# Side-chain swaps in a minibinder against a Bdellovibrionales DUF4878 protein

The target is a DUF4878 domain-containing protein from a Bdellovibrionales bacterium, possibly a single domain of it. The site considered here spans a helical stretch, neighbouring strands and the C-terminal loop.

Target sequence: MKTKIVVLTLVLFLGSSCNRFSVTHKGKAPDEVVKSFVELSATSKDLSDRRRLADFCAGELRRAFERMTDEAFKLSYTTSQLNIKEFSVVSSAIVERQATVRYRVVVENGTGTDPTLEINEREVELTENRGAWFLENIRPYGSDQIAFTHGMIF

Starting binder, 70 residues in three helices: MEESEEYKKKIKAIVSLIKEIKKKIKDKEEEEEFEKELKEFLKELKKNPEELNLQRLLQFLAFWKALVSD

Backbone model:
Amino acid sequence: MKTKIVVLTLVLFLGSSCNRFSVTHKGKAPDEVVKSFVELSATSKDLSDRRRLADFCAGELRRAFERMTDEAFKLSYTTSQLNIKEFSVVSSAIVERQATVRYRVVVENGTGTDPTLEINEREVELTENRGAWFLENIRPYGSDQIAFTHGMIF
Amino acid sequence: MEESEEYKKKIKAIVSLIKEIKKKIKDKEEEEEFEKELKEFLKELKKNPEELNLQRLLQFLAFWKALVSD
């Protein structure tokens, strides 16, 4: 009677990745990446979420999250009383290593008995790098108010 | 008129950020762009001083502060 030793190769996919900037959204479409980013931003609770948000980003938007002071990030992204009721992708287009995603969010503002609903539409510019899409900028679209809301997610 | 502690903290941050950004802007075109955008935000805030608009102004200013800080 021979006993074979079966070497079970346990693949621990607990990310000792190549560098600290590796991304979990590799292989996702631009609109899926945007959805993941908006969902993360809507649930940001503390300073550790800044790095996670920055990891979705490149260009100006990444620099903004990385350079933001702890206080500014907390006031802007972690103390919101906003409640996102709905998120939907309006359009997604890819041209080479660039993408444009337009999305709509329905936000509930207020804590009283009659909270206000707002519908906001945003346009995201993305760039592709090594199989992952990264957000470079977010701005309102379909509005006369341009540029002054750079970096606004909701 | 009642103000929450959080509302007052946000107002103080807005004033501080505007001062810091203006001090760090290096050229006239950048200054004109910032002033134009800020003016539109303040006009909207005066009409609708909702918490949401205050938070959006903070996000705008945080972005500008990061933009001018190297």

All structures and binding outcomes described here are computed, and none comes from an experiment. Each candidate is built on, and compared with, the best design so far, called the incumbent.

## 1. E37I, E51L, L58D and D70W

These swaps fall in binder helix 2 (E37I), helix 3 (E51L, L58D) and the tail (D70W). The starting design has no reliable placement on the target, so the original contacts are unknown. Together the swaps weaken predicted binding. The candidate cannot be placed with confidence either, and no single swap can be blamed.

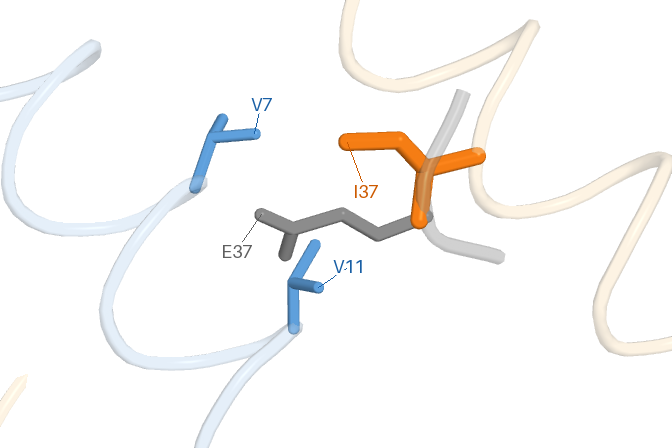
E37I near target Val7 and Val11, with the old binder laid onto the new pose, the old side chain gray, the new one orange and target residues blue. In every panel, a dashed line is a polar contact in that particular model; the text follows the consensus of the predictions, so the two can differ.

## 2. D70E

D70E lengthens the binder's terminal Asp70, whose contacts are undefined. The variant is predicted to bind on par with the incumbent. Its placement remains uncertain, and the starting design stays.

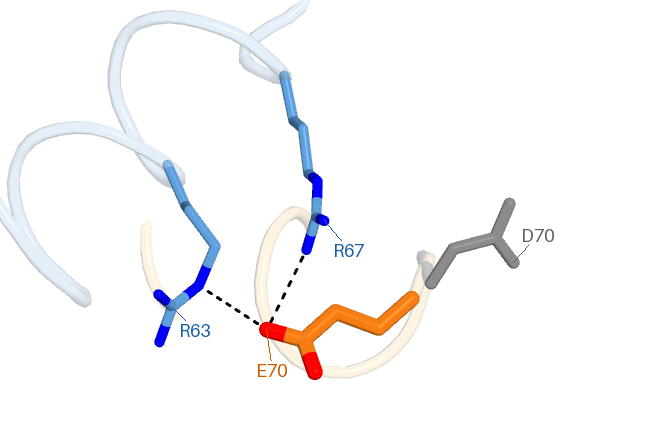
D70E with target Arg63 and Arg67.

## 3. R56L

R56L replaces Arg56 of binder helix 3, also without assignable partners, with a hydrophobic residue. The binder carrying it matches the incumbent in predicted binding. No dependable pose emerges, and the swap is not kept.

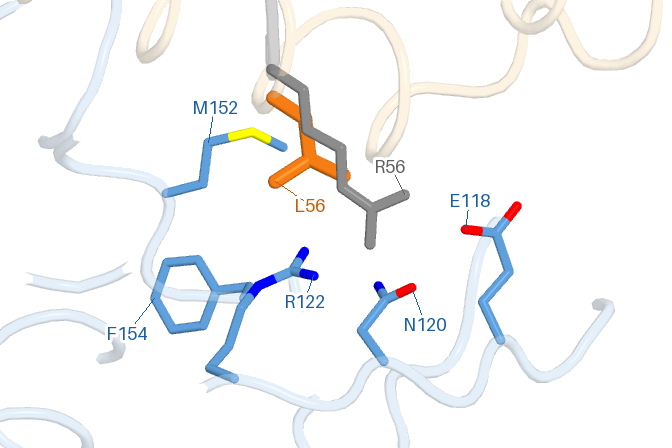
R56L with target Glu118, Asn120, Arg122, Met152 and Phe154.

## 4. K65Q

The binder is altered by K65Q in helix 3, where Lys65 has no defined contacts. Its predicted grip tightens greatly, and this candidate becomes the incumbent.

The complex now has a confident pose, in which binder Gln65 rests against target Thr69 and hydrogen-bonds to its backbone and side chain. A neutral amide can both donate and accept hydrogen bonds, whereas lysine's amine only donates, which probably makes glutamine the better anchor here.

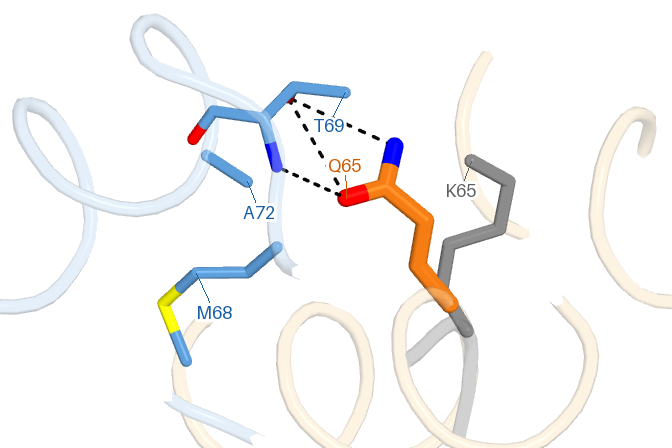
K65Q with target Met68, Thr69 and Ala72.

## 5. E30R

E30R reverses the charge of Glu30 in binder helix 2, which makes no lasting contact with the target. The swap leaves predicted binding as it is. Arginine finds no steady partner either, which likely explains the indifference, and the incumbent stands.

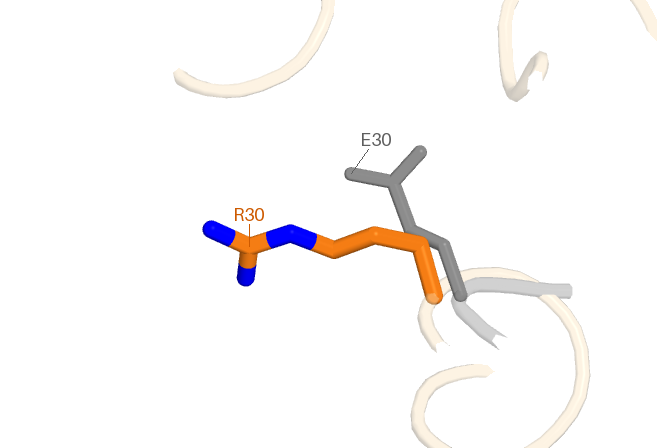
E30R, with no target residue close enough to be drawn.

## 6. S69N

S69N changes Ser69 in the binder's tail, which only grazes target Arg67. The variant is expected to bind about as well as the incumbent. Asparagine meets Arg67 just as lightly, and binder Phe63 loses contact with target Gly151 at no evident cost. The swap is set aside.

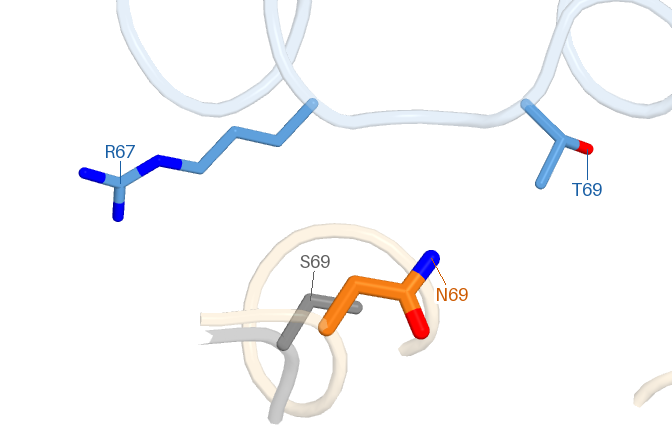
S69N with target Arg67 and Thr69.

## 7. L52H

L52H replaces Leu52, near the start of binder helix 3, which lies against target Leu82, Asn109 and Glu118 and hydrogen-bonds to Asn109 through its own backbone. This candidate underperforms the incumbent in predicted binding.

Histidine hydrogen-bonds to Asn109 and Glu118 but no longer touches Leu82. The polar bonds, which compete with water, apparently do not repay the lost hydrophobic contact.

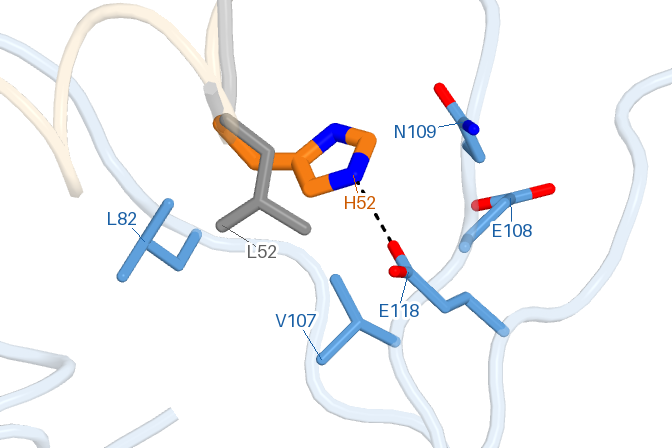
L52H with target Leu82, Val107, Glu108, Asn109 and Glu118.

## 8. Q59D

Q59D alters the middle of binder helix 3, where Gln59 sits against target Ser76 and Tyr77 and hydrogen-bonds to the Ser76 backbone. The modelled grip loosens sharply.

Aspartate instead hydrogen-bonds to Tyr77 and touches target Gly151. Other contacts shift too: binder Leu58 leaves target Ser76, and binder Phe41 leaves target Phe148. A shorter, charged side chain with no hydrogen to donate probably cannot reproduce glutamine's backbone bond.

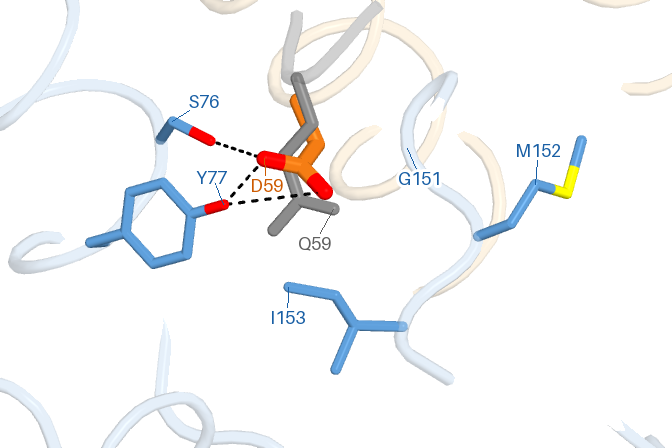
Q59D with target Ser76, Tyr77, Gly151, Met152 and Ile153.

## 9. Q55W

Q55W replaces Gln55 of binder helix 3, which hydrogen-bonds to target Ser80 and the Ser76 backbone while touching Ser80 and Leu82. The computed effect is to weaken binding. Tryptophan lies against target Leu82 and Phe154 but forms none of those hydrogen bonds, suggesting that extra nonpolar surface is a poor substitute for them.

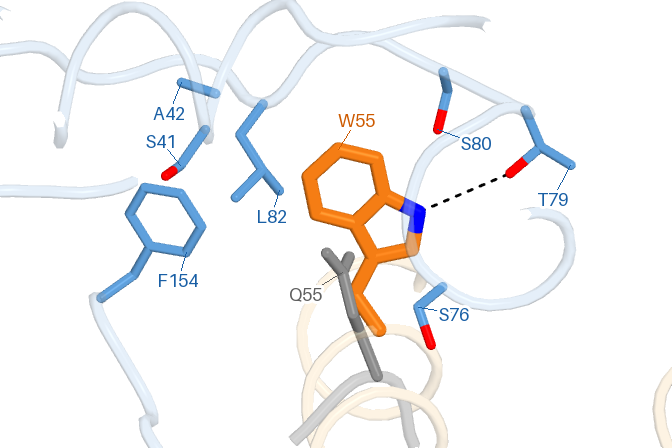
Q55W with target Ser76, Thr79, Ser80, Leu82 and Phe154.

## 10. L58F

L58F enlarges Leu58 of binder helix 3, which contacts target Leu75 and Ser76 and bonds to Ser76 through its own backbone. The variant is predicted to show weaker binding than the incumbent.

Phenylalanine keeps the same partners, so local contacts do not explain the result. Binder Lys10 loses its hydrogen bond to target Thr79, perhaps because the ring shifts the fit.

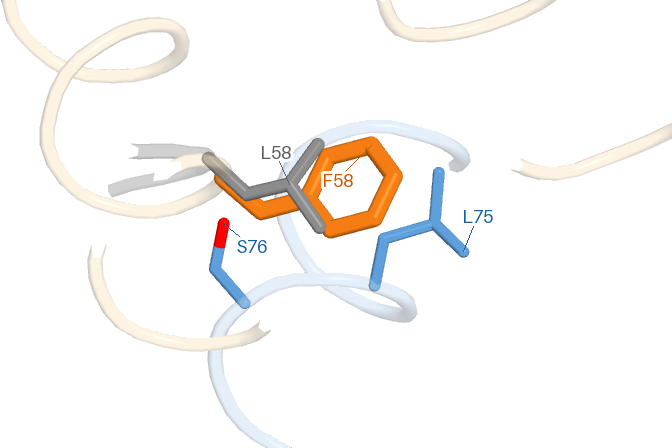
L58F with target Leu75 and Ser76.

## 11. A66D

A66D puts a charge at Ala66, late in binder helix 3, which nestles against target Ala64, Arg67 and Met68. The binder carrying it falls far short of the incumbent in predicted binding.

Aspartate forms a salt bridge with Arg67 but gives up Ala64 and Met68. Binder Gln65 also loses its hydrogen bonds to target Thr69, and binder Ala62 parts from Met68. The larger, charged group probably wedges the surfaces apart, costing more than the salt bridge returns.

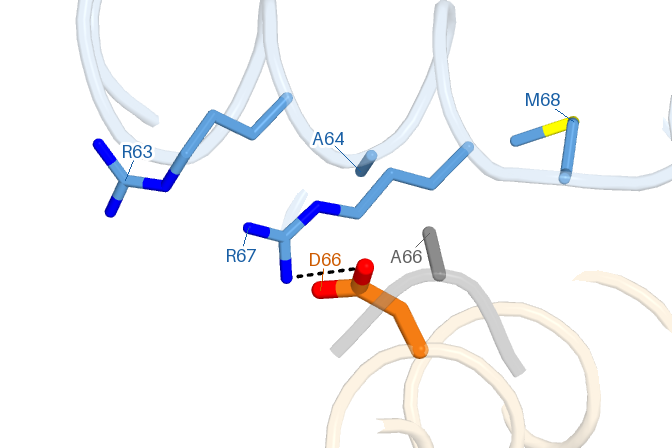
A66D with target Arg63, Ala64, Arg67 and Met68.

## 12. E40S, E44M, A62K and L67F

The binder is altered by E40S and E44M in helix 2 and by A62K and L67F in helix 3. Beforehand, Glu40 brushes target Gln145 and Ile146, Glu44 rests on target Ile146, Ala62 meets target Met68, and Leu67 just reaches target Glu60. The predicted grip loosens greatly.

No reliable pose remains. Forcing a lysine into the small space beside Met68 is a plausible cause, but the swaps are not tested separately.

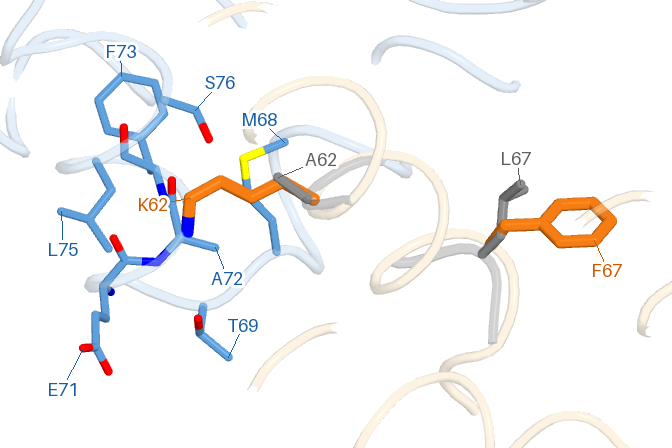
L67F and A62K, with the variant laid onto the earlier design's pose, near target Met68, Thr69, Glu71, Ala72 and Leu75.

## 13. E50S

E50S shortens Glu50, in the binder loop before helix 3, which leans on target Asn109. The swap strengthens predicted binding and joins K65Q in the incumbent.

Serine hydrogen-bonds to Asn109, and binder Glu37 gains contact with target Phe148. The small hydroxyl group likely makes a specific bond where the longer acid only touched.

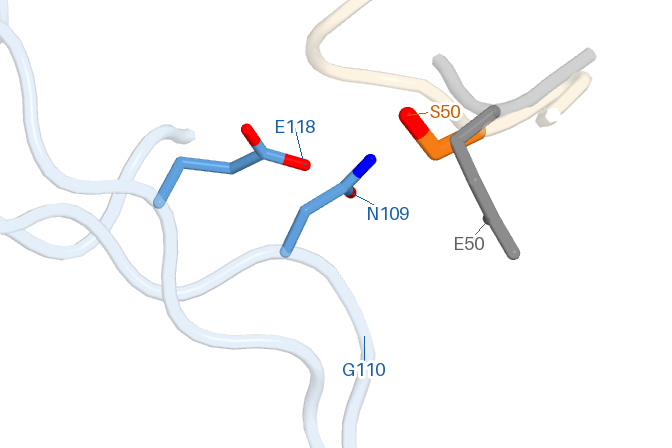
E50S with target Asn109, Gly110 and Glu118.

## 14. A66T

A66T introduces a branched side chain at binder Ala66, which still contacts target Ala64, Arg67 and Met68. The variant is expected to show weaker binding than the incumbent.

Threonine retains Ala64 and Arg67 but loses Met68, and binder Gln65 separates entirely from target Thr69. Because a neutral residue disturbs the same anchor as aspartate, size seems to be at least part of the problem.

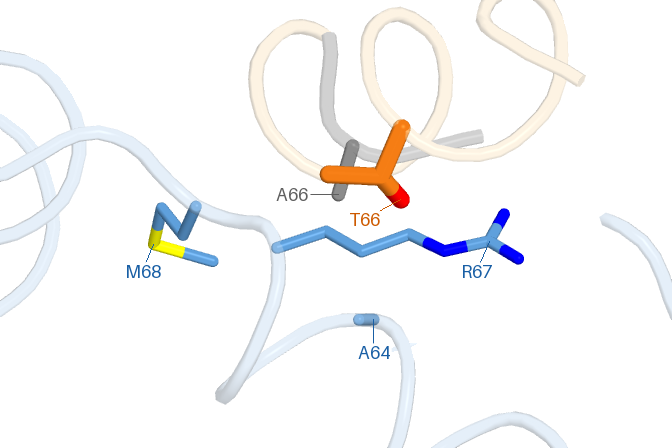
A66T with target Ala64, Arg67 and Met68.

## 15. L52Y

L52Y places an aromatic ring at binder Leu52, which now touches target Leu82, Val107 and Asn109. This candidate matches the incumbent in modelled binding and is not adopted.

Tyrosine lies against target Leu82, Asn109, Glu118 and Phe154 and hydrogen-bonds to Asn120, while binder Gln65 loses its bond to the side chain of target Thr69. Keeping Leu82 may be why tyrosine is tolerated where histidine is not, although the added contacts bring no net gain.

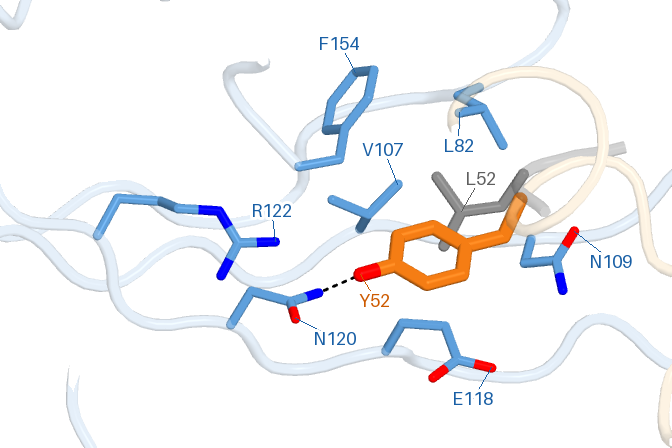
L52Y with target Leu82, Val107, Asn109, Glu118, Asn120 and Phe154.

## 16. A66G

A66G removes the methyl group with which binder Ala66 meets target Ala64, Arg67 and Met68. The predicted grip tightens, and the swap is carried forward.

Glycine only skims those residues and target Arg63, but binder Leu67 now settles against Ala64, and binder Lys10 hydrogen-bonds to target Ser80. Some packing against target Leu75 and Met152 is lost. Although glycine usually destabilizes helices, here it probably allows a closer approach, consistent with the penalties for aspartate and threonine.

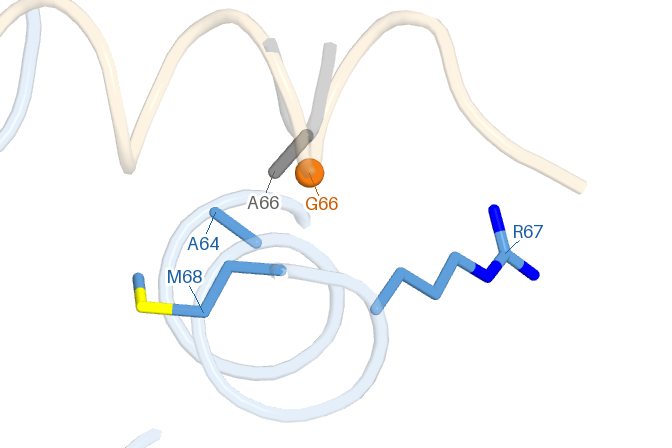
A66G with target Ala64, Arg67 and Met68.

## 17. E6L, E30R, E37D and E44R

E6L lies in binder helix 1, where Glu6 touches target Thr79, and E30R, E37D and E44R lie in helix 2. Binder Glu37 contacts target Ala147 and Phe148 and hydrogen-bonds to Thr149, while binder Glu30 and Glu44 have no steady partners. Together the swaps strengthen predicted binding, and all enter the incumbent.

On the binder, Leu6 keeps the Thr79 contact, Arg30 forms a salt bridge with target Glu60, Asp37 retains only Phe148, and Arg44 remains free. Binder Phe41 gains target Met152, and binder Phe63 gains target Tyr77. The salt bridge, added packing or reduced negative charge may contribute, but no swap can take the credit, and E30R alone was neutral in an earlier background.

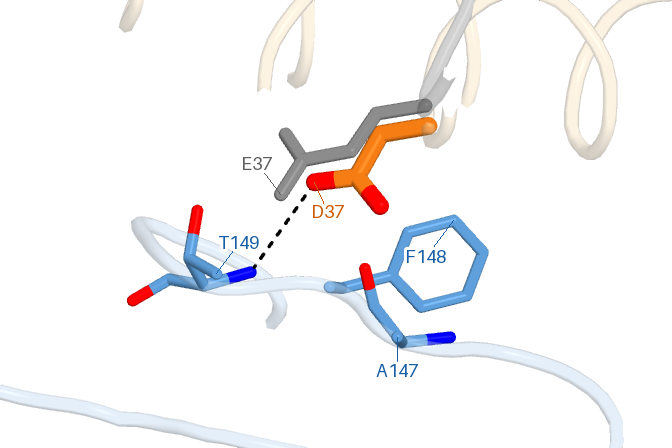
E37D with target Ala147, Phe148 and Thr149.

## 18. K10L

K10L replaces Lys10 of binder helix 1, which hydrogen-bonds to target Thr79. The variant's predicted binding is weaker than the incumbent's.

Leucine scarcely reaches target Leu75, and binder Phe63 loses target Phe65 and Tyr77. The lysine's polar link probably helps to hold the binder in position.

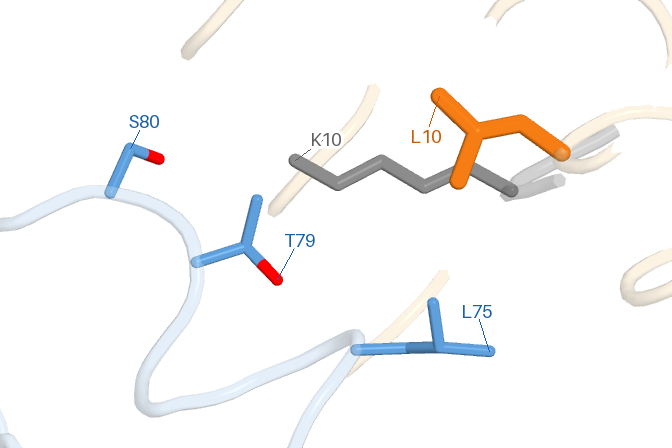
K10L with target Leu75, Thr79 and Ser80.

## 19. S69N

The binder is again altered by S69N, now with the Ser69 backbone hydrogen-bonded to target Arg67. Its computed grip stays about as it was. Asparagine bonds to the Arg67 backbone instead, and binder Phe63 loses target Tyr77. The exchange appears roughly even, and serine stays.

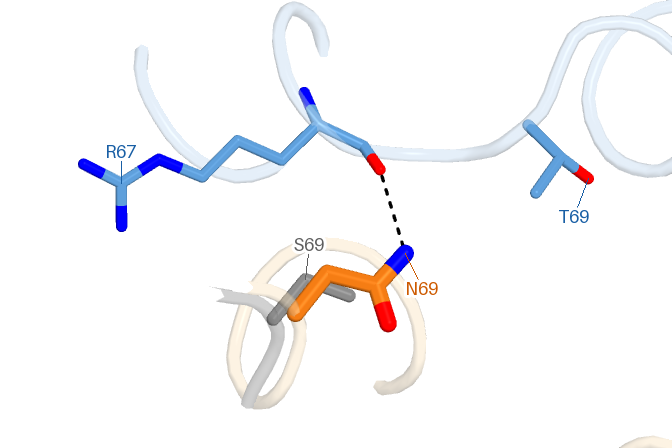
S69N with target Arg67 and Thr69.

## The final design and what the target wants

The best design is candidate 17, which carries E6L, E30R, E37D, E44R, E50S, K65Q and A66G. It is predicted to bind far better than the start, through a confidently modelled interface.

Final sequence: MEESELYKKKIKAIVSLIKEIKKKIKDKEREEEFEKDLKEFLKRLKKNPSELNLQRLLQFLAFWQGLVSD

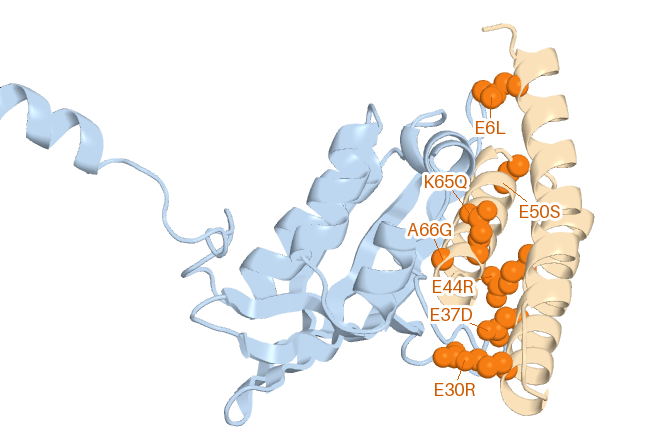
The whole final complex, with the target pale blue, the binder pale orange and side chains that differ from the start as orange spheres.

The predictions favor an interface carried by binder helix 3, with glutamines facing the target's backbone and hydroxyl groups: Gln65 at target Thr69, Gln59 at target Ser76, and Gln55 beside target Ser80. Position 66 does best with minimal bulk, glycine ahead of alanine. Leucine suits position 58, and position 52 appears to need a side chain that reaches target Leu82, such as leucine or tyrosine. Binder Phe63, never varied, sits among target Leu61, Ala64, Phe65 and Tyr77. Around this helix, the predictions favor binder Ser50 and Lys10 as hydrogen-bond partners for target Asn109 and Thr79, respectively.

They disfavor aspartate at binder positions 59 and 66, histidine at 52, leucine at 10, large aromatic rings at 55 and 58, and added bulk at 66 and possibly 62. In these models, a new salt bridge or extra packing tends not to compensate for disturbing the glutamine anchors.